Antibody Fv variants against a Paenibacillaceae DUF5348 domain-containing protein

Target sequence: MLLLKLLSEPAHFKQAYEERWLIAVYKDSCLVEDGYPIEMFNSNTVKIAGTYYFVEECKFEGRLVIRQTSHSTIAQKTLA

Starting Fv: VH: QITLKESGPTLVKPTQTLTLTCTVSGFSLTSYYIHWIRQPPGKALEWLGVILKNGKKYYNAAFMSRLTITKDNSKNQVVLTMNNMDPVDTATYYCARIFGPPPDNDYWGQGTLVTVSS VL: DIQMTQSPSSLSASVGDRVTITCKASQDIMMNLAWYQQKPGKAPKLLIYDASERATGVPDRFSGSGYGTDFTFTISSLQPEDIATYFCQQLFTYPYTFGQGTKLEIK

The predicted pose of the binder on its target:
């Protein structure tokens, strides 16, 4: 199951950080980052894949894949 | 080279309004945030507020009722105004370009000591 | 507001000693912590950002660690030029509050 959410307030960023959501970053309506979790965030910035993004300049869309299988599928976590 | 310099009066009487100007060089105010921080003699640093690239401001609630930060991008100036000064407001006042991004460098003005005394 | 409590308030150490200063936040700030060095009459100088990352040009004897509420700043081998006051600062949310400082002296 896939969850999608626009991250627009601190609680959203905290949830996405703790649950390791994958983030798409848009600046001026252009996709500039996709497929990595949040490394840190504060009231001004979000760090993703080594890059700091200003919260006020970008849109952040988080996605979470919830794995529910009746057989084991080994999912490999990509290290950042 | 990146520089910031605070200027304004060094002596202010109680109840008067303090106005300090931070003049920046080596970067554009449309690209970076500017913070104001003060330090009473022998005491901890106090964060006063920030003005963002687009002119939006955030203030420390403890000073919010008497604090105003403005800027003029074309003059490379950020202005701090603090009303109703009191002797407890005696401090060195700094403007700073800090927290980037990336936050791996900081740039502070030299600071200006403002004494509030009769 | 998030309160930052440093310990100790002052510290005396010999050249070559390992020095440790701690900072405690009143609530979870994740890794949003900076450490500064301030010498008399000077502006603060950033040493550590994001709890553990050295700022540009900072010698590797300076290090930081911690996450959440408990943070540690370490000088692995104290040098004479390290006499200063050291401050932590949280950068998680406004107002970006500072610790009260730790004055470091050489004995």

Binder residues are marked HC (heavy chain) or LC (light chain) and numbered sequentially along each chain, not by an antibody scheme. Unmarked residues belong to the target, the DUF5348 protein. All structures and outcomes here are computed predictions, and none has been confirmed by experiment.

The site spans strand residues M40, F41, N42, Y52 and F54, loop residue S43, and helical residues Y17, E56 and E57. In the starting model, the light chain covers Y17 and the stretch from M40 to S43, and also reaches Y52. CDR-H3 lies against the rings of Y52 and F54, CDR-H1 touches F54, and CDR-H2 faces the acidic pair E56 and E57. Each variant is built on and compared with the reference, the best design so far, which is initially the starting Fv.

Variant 1. HC N54S + LC M31G. HC N54, in CDR-H2, has no steady target contact, while LC M31, in CDR-L1, rests against M40. The pair is predicted to stabilize the complex and becomes the reference. HC S54 hydrogen-bonds to E56 through both backbone and side chain, while HC K56 and HC Y58 lose their links to that glutamate. LC G31 only grazes M40, but LC M30, LC N32 and LC D50 now meet it. Smaller side chains may let both loops settle closer, though their separate contributions are unknown.

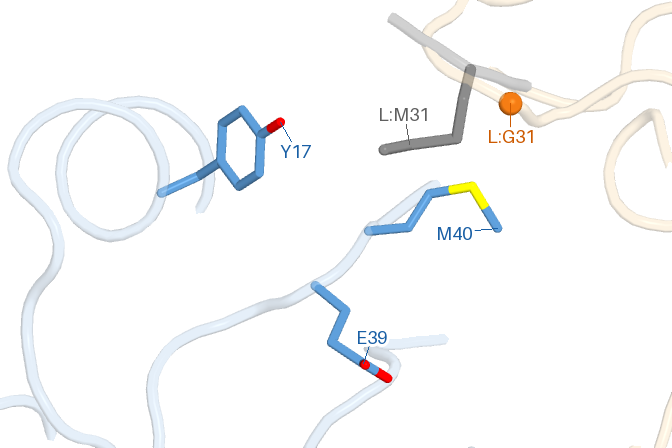
LC M31G, with the old side chain in gray, the new residue in orange, and target Y17, E39 and M40 in blue. The close-ups each come from a single predicted structure, whose polar contacts are dashed; the text goes by what most predictions agree on, which may be fewer bonds.

Variant 2. LC N32D + LC Y94F. LC N32, in CDR-L1, contacts M40 and N42 and hydrogen-bonds to N42 and the F41 backbone. LC Y94, in CDR-L3, lies against S43 and hydrogen-bonds to N44. The result is a large predicted loss, and the reference stands. The modelled placement is too uncertain for contacts to be read. Both substitutions remove a hydrogen-bond donor and one adds a negative charge, any of which could be costly.

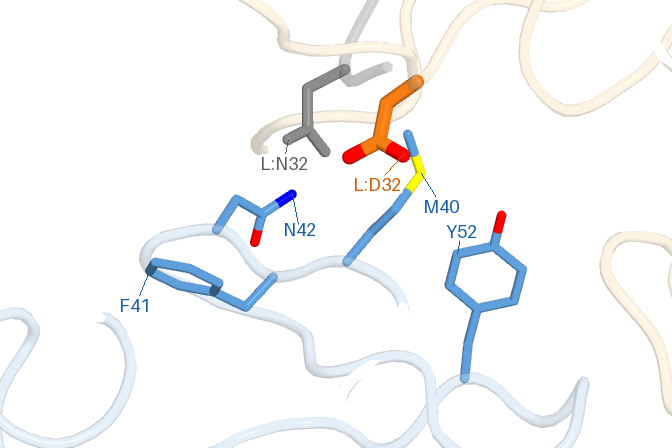
LC N32D with target M40, F41, N42 and Y52.

Variant 3. LC N32I + LC Y96V. The LC N32 amide bonds to F41 and N42, and LC Y96, in CDR-L3, hydrogen-bonds to N44. The calculation disfavors the pair, which is dropped. LC I32 touches F41 and N42 without hydrogen bonds, and LC V96 has no lasting contact. LC D28 gains a salt bridge to K14 but sits near the like-charged E18, and the bridge from LC D50 to K47 is among the other contacts lost. Aliphatic side chains probably leave this polar patch short of partners.

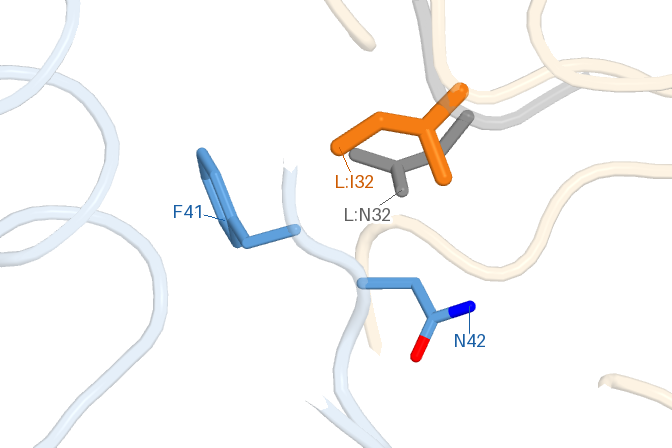
LC N32I beside target F41 and N42, with the old binder laid onto the new pose.

Variant 4. HC K53D. This CDR-H2 lysine leans on F54, forms a salt bridge with E57, and bonds to E56 through its backbone. The substitution is predicted to weaken binding and is not kept. HC D53 places a negative charge near E57, and HC S54 loses both hydrogen bonds to E56, which pairs again with HC K56 and HC Y58. Repulsion from the acidic helix is the likely cause.

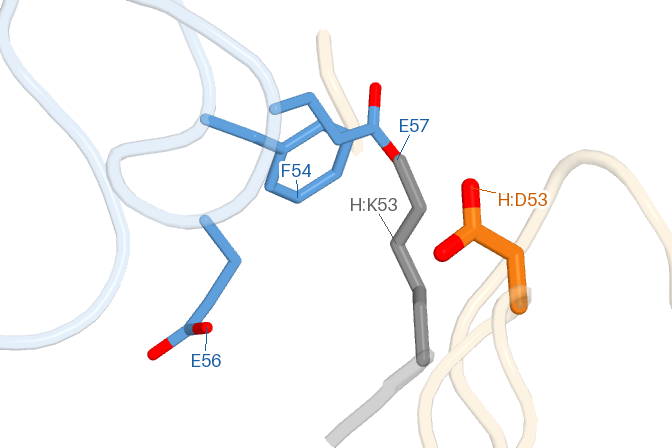
HC K53D with target F54, E56 and E57.

Variant 5. LC N32Q + LC F92S. LC N32 bonds to F41 and N42, while LC F92, in CDR-L3, sets its ring against F41 and hydrogen-bonds to S43 through its backbone. The combination is computed to be unfavorable, leaving the reference unchanged. LC Q32 keeps the M40 contact and the F41 bond but misses N42, and LC S92 only brushes N42 and S43. An overlong amide and a missing ring may both contribute.

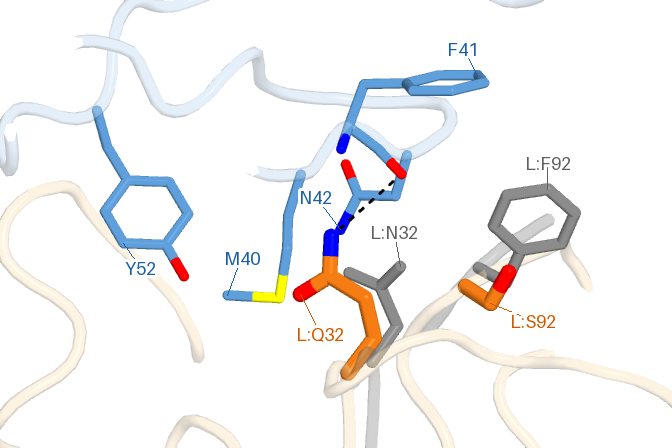
LC N32Q + LC F92S with target M40, F41, N42 and Y52.

Variant 6. LC F92T. The phenylalanine that touches F41 and bonds to S43 is now replaced alone. This is predicted to destabilize the complex, so LC F92 stays. Threonine preserves the backbone hydrogen bonds to S43 but loses the contact with F41. The position seems to need a side chain long enough to reach that ring.

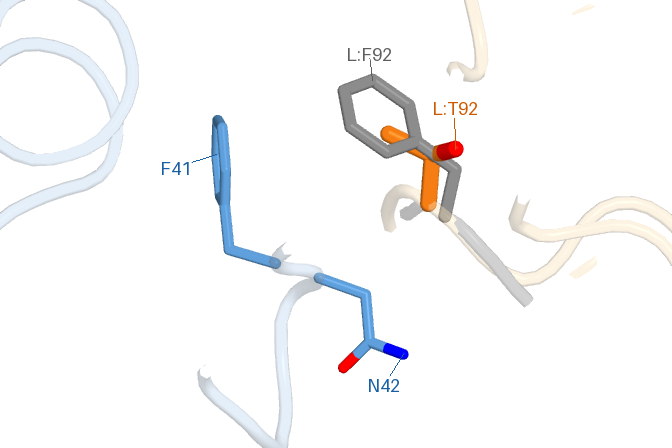
LC F92T beside target F41 and N42.

Variant 7. LC D50G + LC Y94I. LC D50, in CDR-L2, contacts M40 and Y52, hydrogen-bonds to Y52 and forms a salt bridge with K47. LC Y94 touches S43 and bonds to N44. The calculation strongly disfavors this variant, and it is set aside. LC G50 scarcely reaches M40 or Y52, and LC I94 makes no steady contact. HC P101 also leaves Y52, and LC F92 loses its bond to the S43 backbone. Removing two polar anchors together probably loosens the surrounding interface.

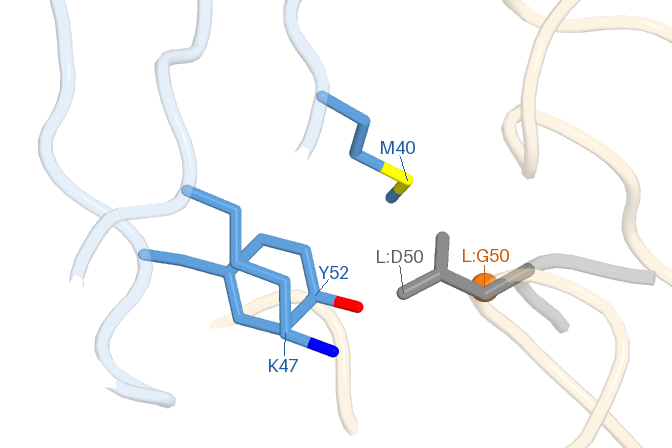
LC D50G with target M40, K47 and Y52.

Variant 8. HC S54N + LC G31Y. HC S54 hydrogen-bonds to E56, and LC G31 only skims M40. A large predicted loss follows, and neither substitution is kept. The restored HC N54 hardly meets E56, while LC Y31 lies against M40. This mirrors variant 1 and suggests that a small residue matters at one or both positions. Touching M40 from LC position 31 is evidently no guarantee of a gain.

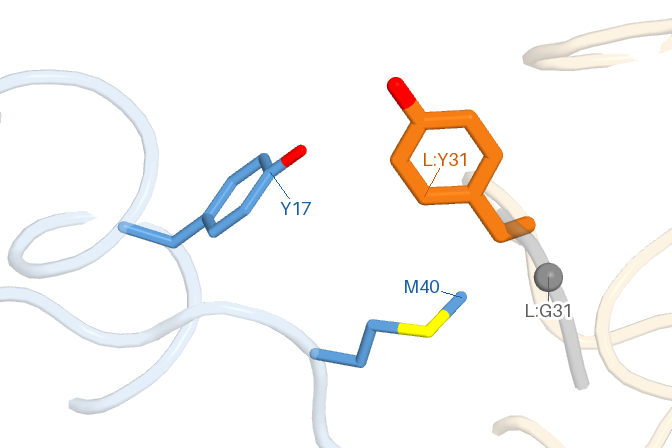
LC G31Y beside target Y17 and M40.

Variant 9. HC Y33L. In the reference, this CDR-H1 tyrosine contacts N44, F54 and E56. Predicted binding is essentially unchanged, and the tyrosine stays. HC L33 retains only F54, while HC F99 picks up N42 and T45. Hydrophobic cover for F54 may be enough here, or the new contacts may offset those lost.

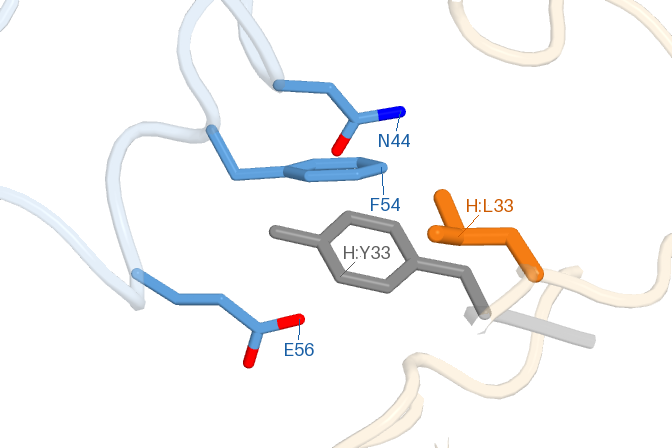
HC Y33L with target N44, F54 and E56.

Variant 10. HC I98N. The isoleucine sits in CDR-H3 without a steady target contact. The substitution is computed to be neutral and is not carried forward. HC N98 does not engage the target either, which probably explains why the change in polarity matters so little.

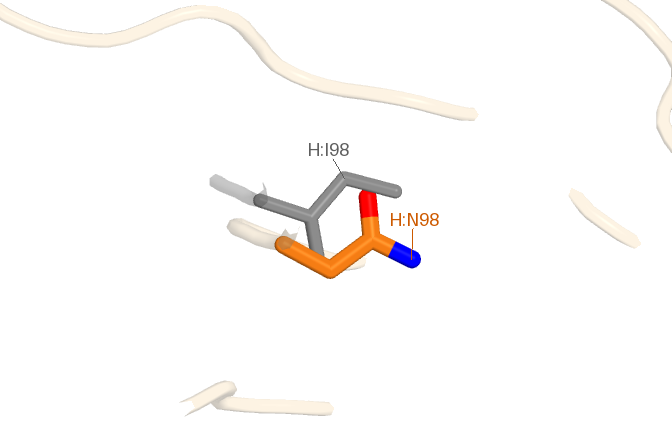
HC I98N, with no target residue close enough to be drawn.

Variant 11. HC P103Y. This CDR-H3 proline rests on Y52. The calculation shows no clear preference, so the reference holds. HC Y103 makes only glancing contact with Y52 and F54. The larger ring apparently finds no useful stacking, and the proline's own contact seems dispensable.

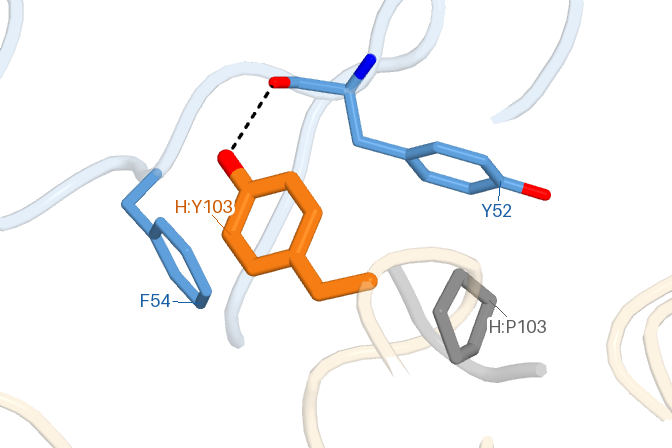
HC P103Y near target Y52 and F54, with the old binder laid onto the new pose.

Variant 12. HC G100Y + LC F92K. HC G100, in CDR-H3, just grazes F54, and LC F92 contacts F41 and bonds to S43. The pair leaves predicted stability about level and is not adopted. HC Y100 now lies against F54 and HC K53 against E57, but HC P103 leaves Y52. LC K92 keeps the F41 contact and the bond to the S43 backbone. Lysine's long aliphatic stem may stand in for the ring where serine and threonine cannot, although the two substitutions could also be cancelling out.

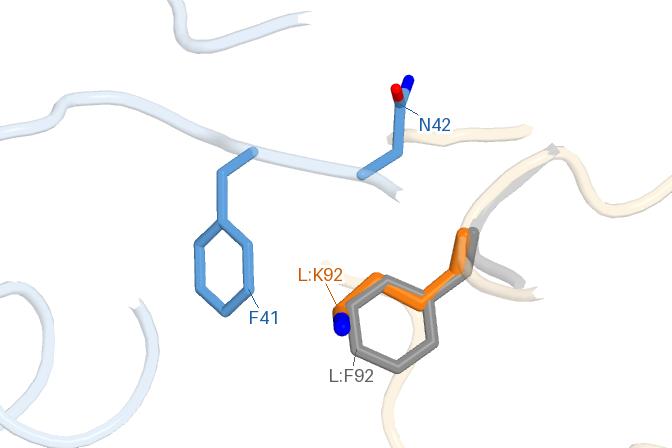
LC F92K beside target F41 and N42.

Variant 13. HC Y33H + HC K53H. HC Y33 touches N44, F54 and E56, while HC K53 touches F54, bonds to E56 and pairs with the charge of E57. No appreciable change is predicted, and the reference remains. HC H33 keeps only F54. HC H53 contacts F54, E56 and E57 and hydrogen-bonds to E57, which suggests that the salt bridge is replaceable.

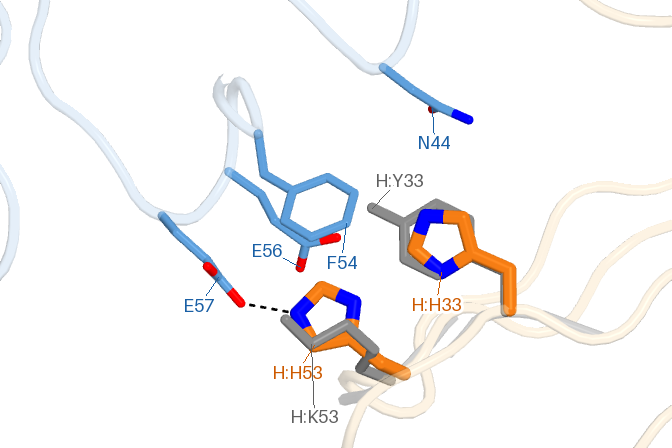
HC Y33H + HC K53H with target N44, F54, E56 and E57, the old binder laid onto the new pose.

Variant 14. HC K53L. The lysine provides the F54 contact, a backbone bond to E56 and the salt bridge to E57. Leucine is predicted to strengthen binding, and this variant becomes the reference. HC L53 keeps the backbone bond and nestles against E56 and E57, plausibly along their methylene groups. An exposed salt bridge often repays little of its desolvation cost, so close packing may be worth more. That reading fits the tolerated histidine, while aspartate would bring repulsion without the packing.

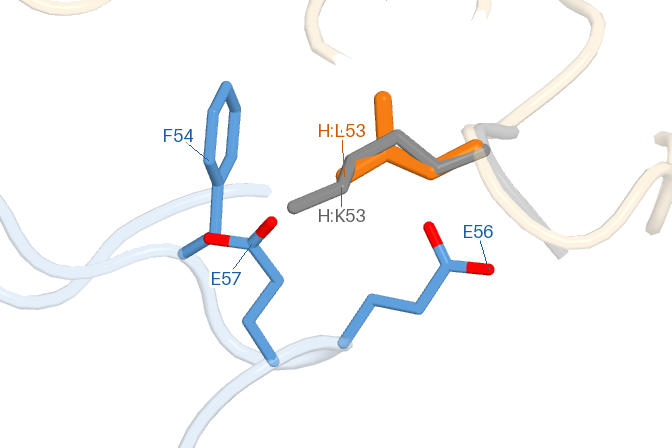
HC K53L with target F54, E56 and E57.

Variant 15. LC L91Y + LC T93D. Both positions lie in CDR-L3, where the LC L91 backbone hydrogen-bonds to N42 and LC T93 hydrogen-bonds to S43. The pair is favored by the calculation and is carried into the reference. LC Y91 keeps the same backbone bond, and LC D93 hardly reaches S43. Elsewhere, HC L53 gains F54, HC P102 gains Y52 and LC Y96 bonds to S43, while LC F92 loses a bond to S43 and LC Y96 its packing against N44. The substituted residues' own contacts do not explain the gain, which may come from a small shift of the whole Fv.

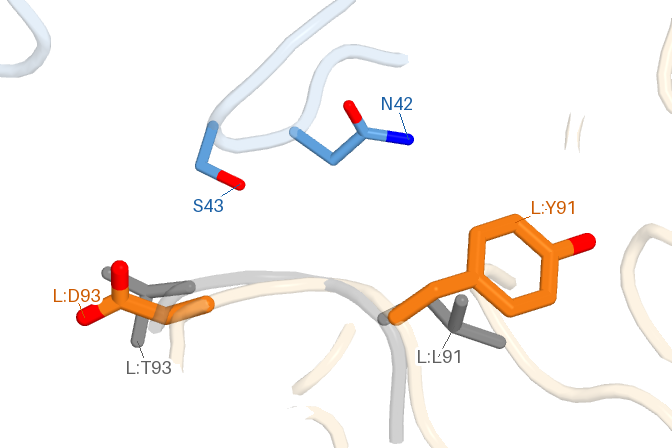
LC L91Y + LC T93D beside target N42 and S43.

Variant 16. HC P102M. This CDR-H3 proline now sits against Y52. The computed effect is negligible, and proline is retained. HC M102 touches the same ring, so either nonpolar side chain appears to serve.

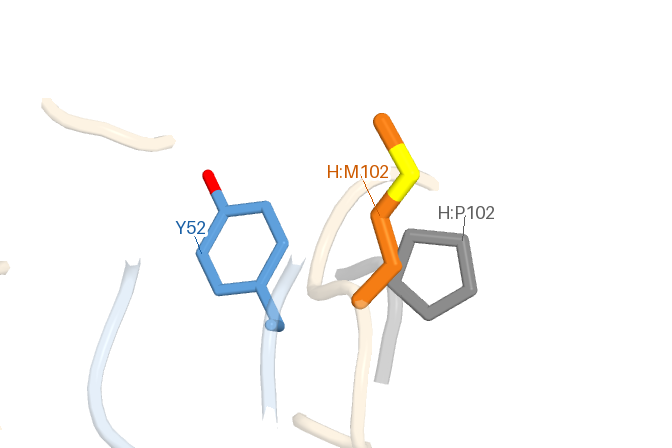
HC P102M beside target Y52.

Variant 17. LC N32H. The asparagine contacts M40 and N42 and hydrogen-bonds to N42 and the F41 backbone. Replacing it is predicted to weaken binding, so LC N32 stays. Histidine touches all three residues and keeps the F41 bond, but loses the bond to N42. The HC S54 backbone bond to E56 also goes, as do the contacts of HC P102 with Y52 and LC F92 with F41. Isoleucine and glutamine likewise miss the N42 bond, suggesting that the short amide has the geometry to serve both partners.

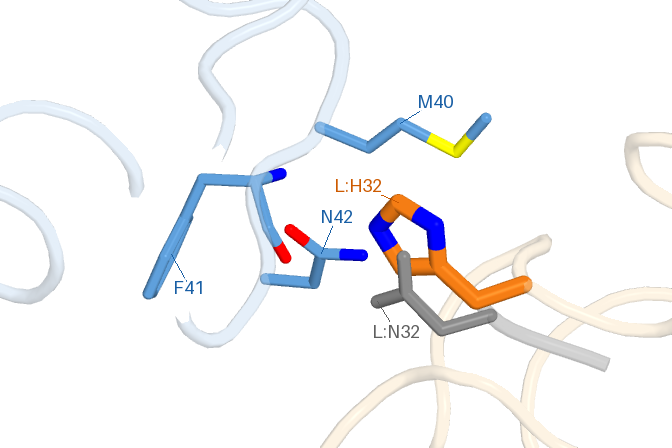
LC N32H with target M40, F41 and N42.

The best design overall is variant 15, which carries HC K53L + HC N54S + LC M31G + LC L91Y + LC T93D. It shows a large predicted gain over the starting Fv, and its interface is modelled with confidence.

Final Fv: VH: QITLKESGPTLVKPTQTLTLTCTVSGFSLTSYYIHWIRQPPGKALEWLGVILLSGKKYYNAAFMSRLTITKDNSKNQVVLTMNNMDPVDTATYYCARIFGPPPDNDYWGQGTLVTVSS VL: DIQMTQSPSSLSASVGDRVTITCKASQDIMGNLAWYQQKPGKAPKLLIYDASERATGVPDRFSGSGYGTDFTFTISSLQPEDIATYFCQQYFDYPYTFGQGTKLEIK

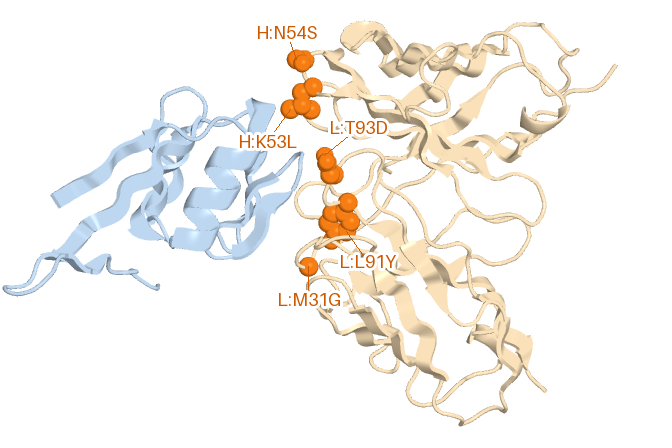
The final complex, with the target in pale blue, the binder in pale orange and the side chains that differ from the start as orange spheres.

Along target M40 to N44, the predictions favor well-placed hydrogen bonds flanked by nonpolar contact. Asparagine is preferred at LC 32, bonding to F41 and N42, and LC 92 calls for a side chain that reaches F41, such as phenylalanine. The best model also has LC M30 against Y17, M40 and F41, LC D50 paired with K47 and Y52, and LC Y94 and LC Y96 bonded to the S43–N44 loop. Support for those last three binder residues comes only from paired substitutions, as does the preference for LC Y91 with LC D93.

At the acidic helix, the predictions favor leucine at HC 53, lying against E56 and E57. Serine at HC 54, bonded to E56, is favored together with glycine at LC 31. The aromatic patch of Y52 and F54 is more permissive, accepting the replacements tried at HC 33, 100, 102 and 103 without a clear gain. The calculations argue against a negative charge at HC 53, a short polar residue at LC 92, replacing LC N32, stripping the light chain's polar anchors, and combining a bulky LC 31 with asparagine at HC 54.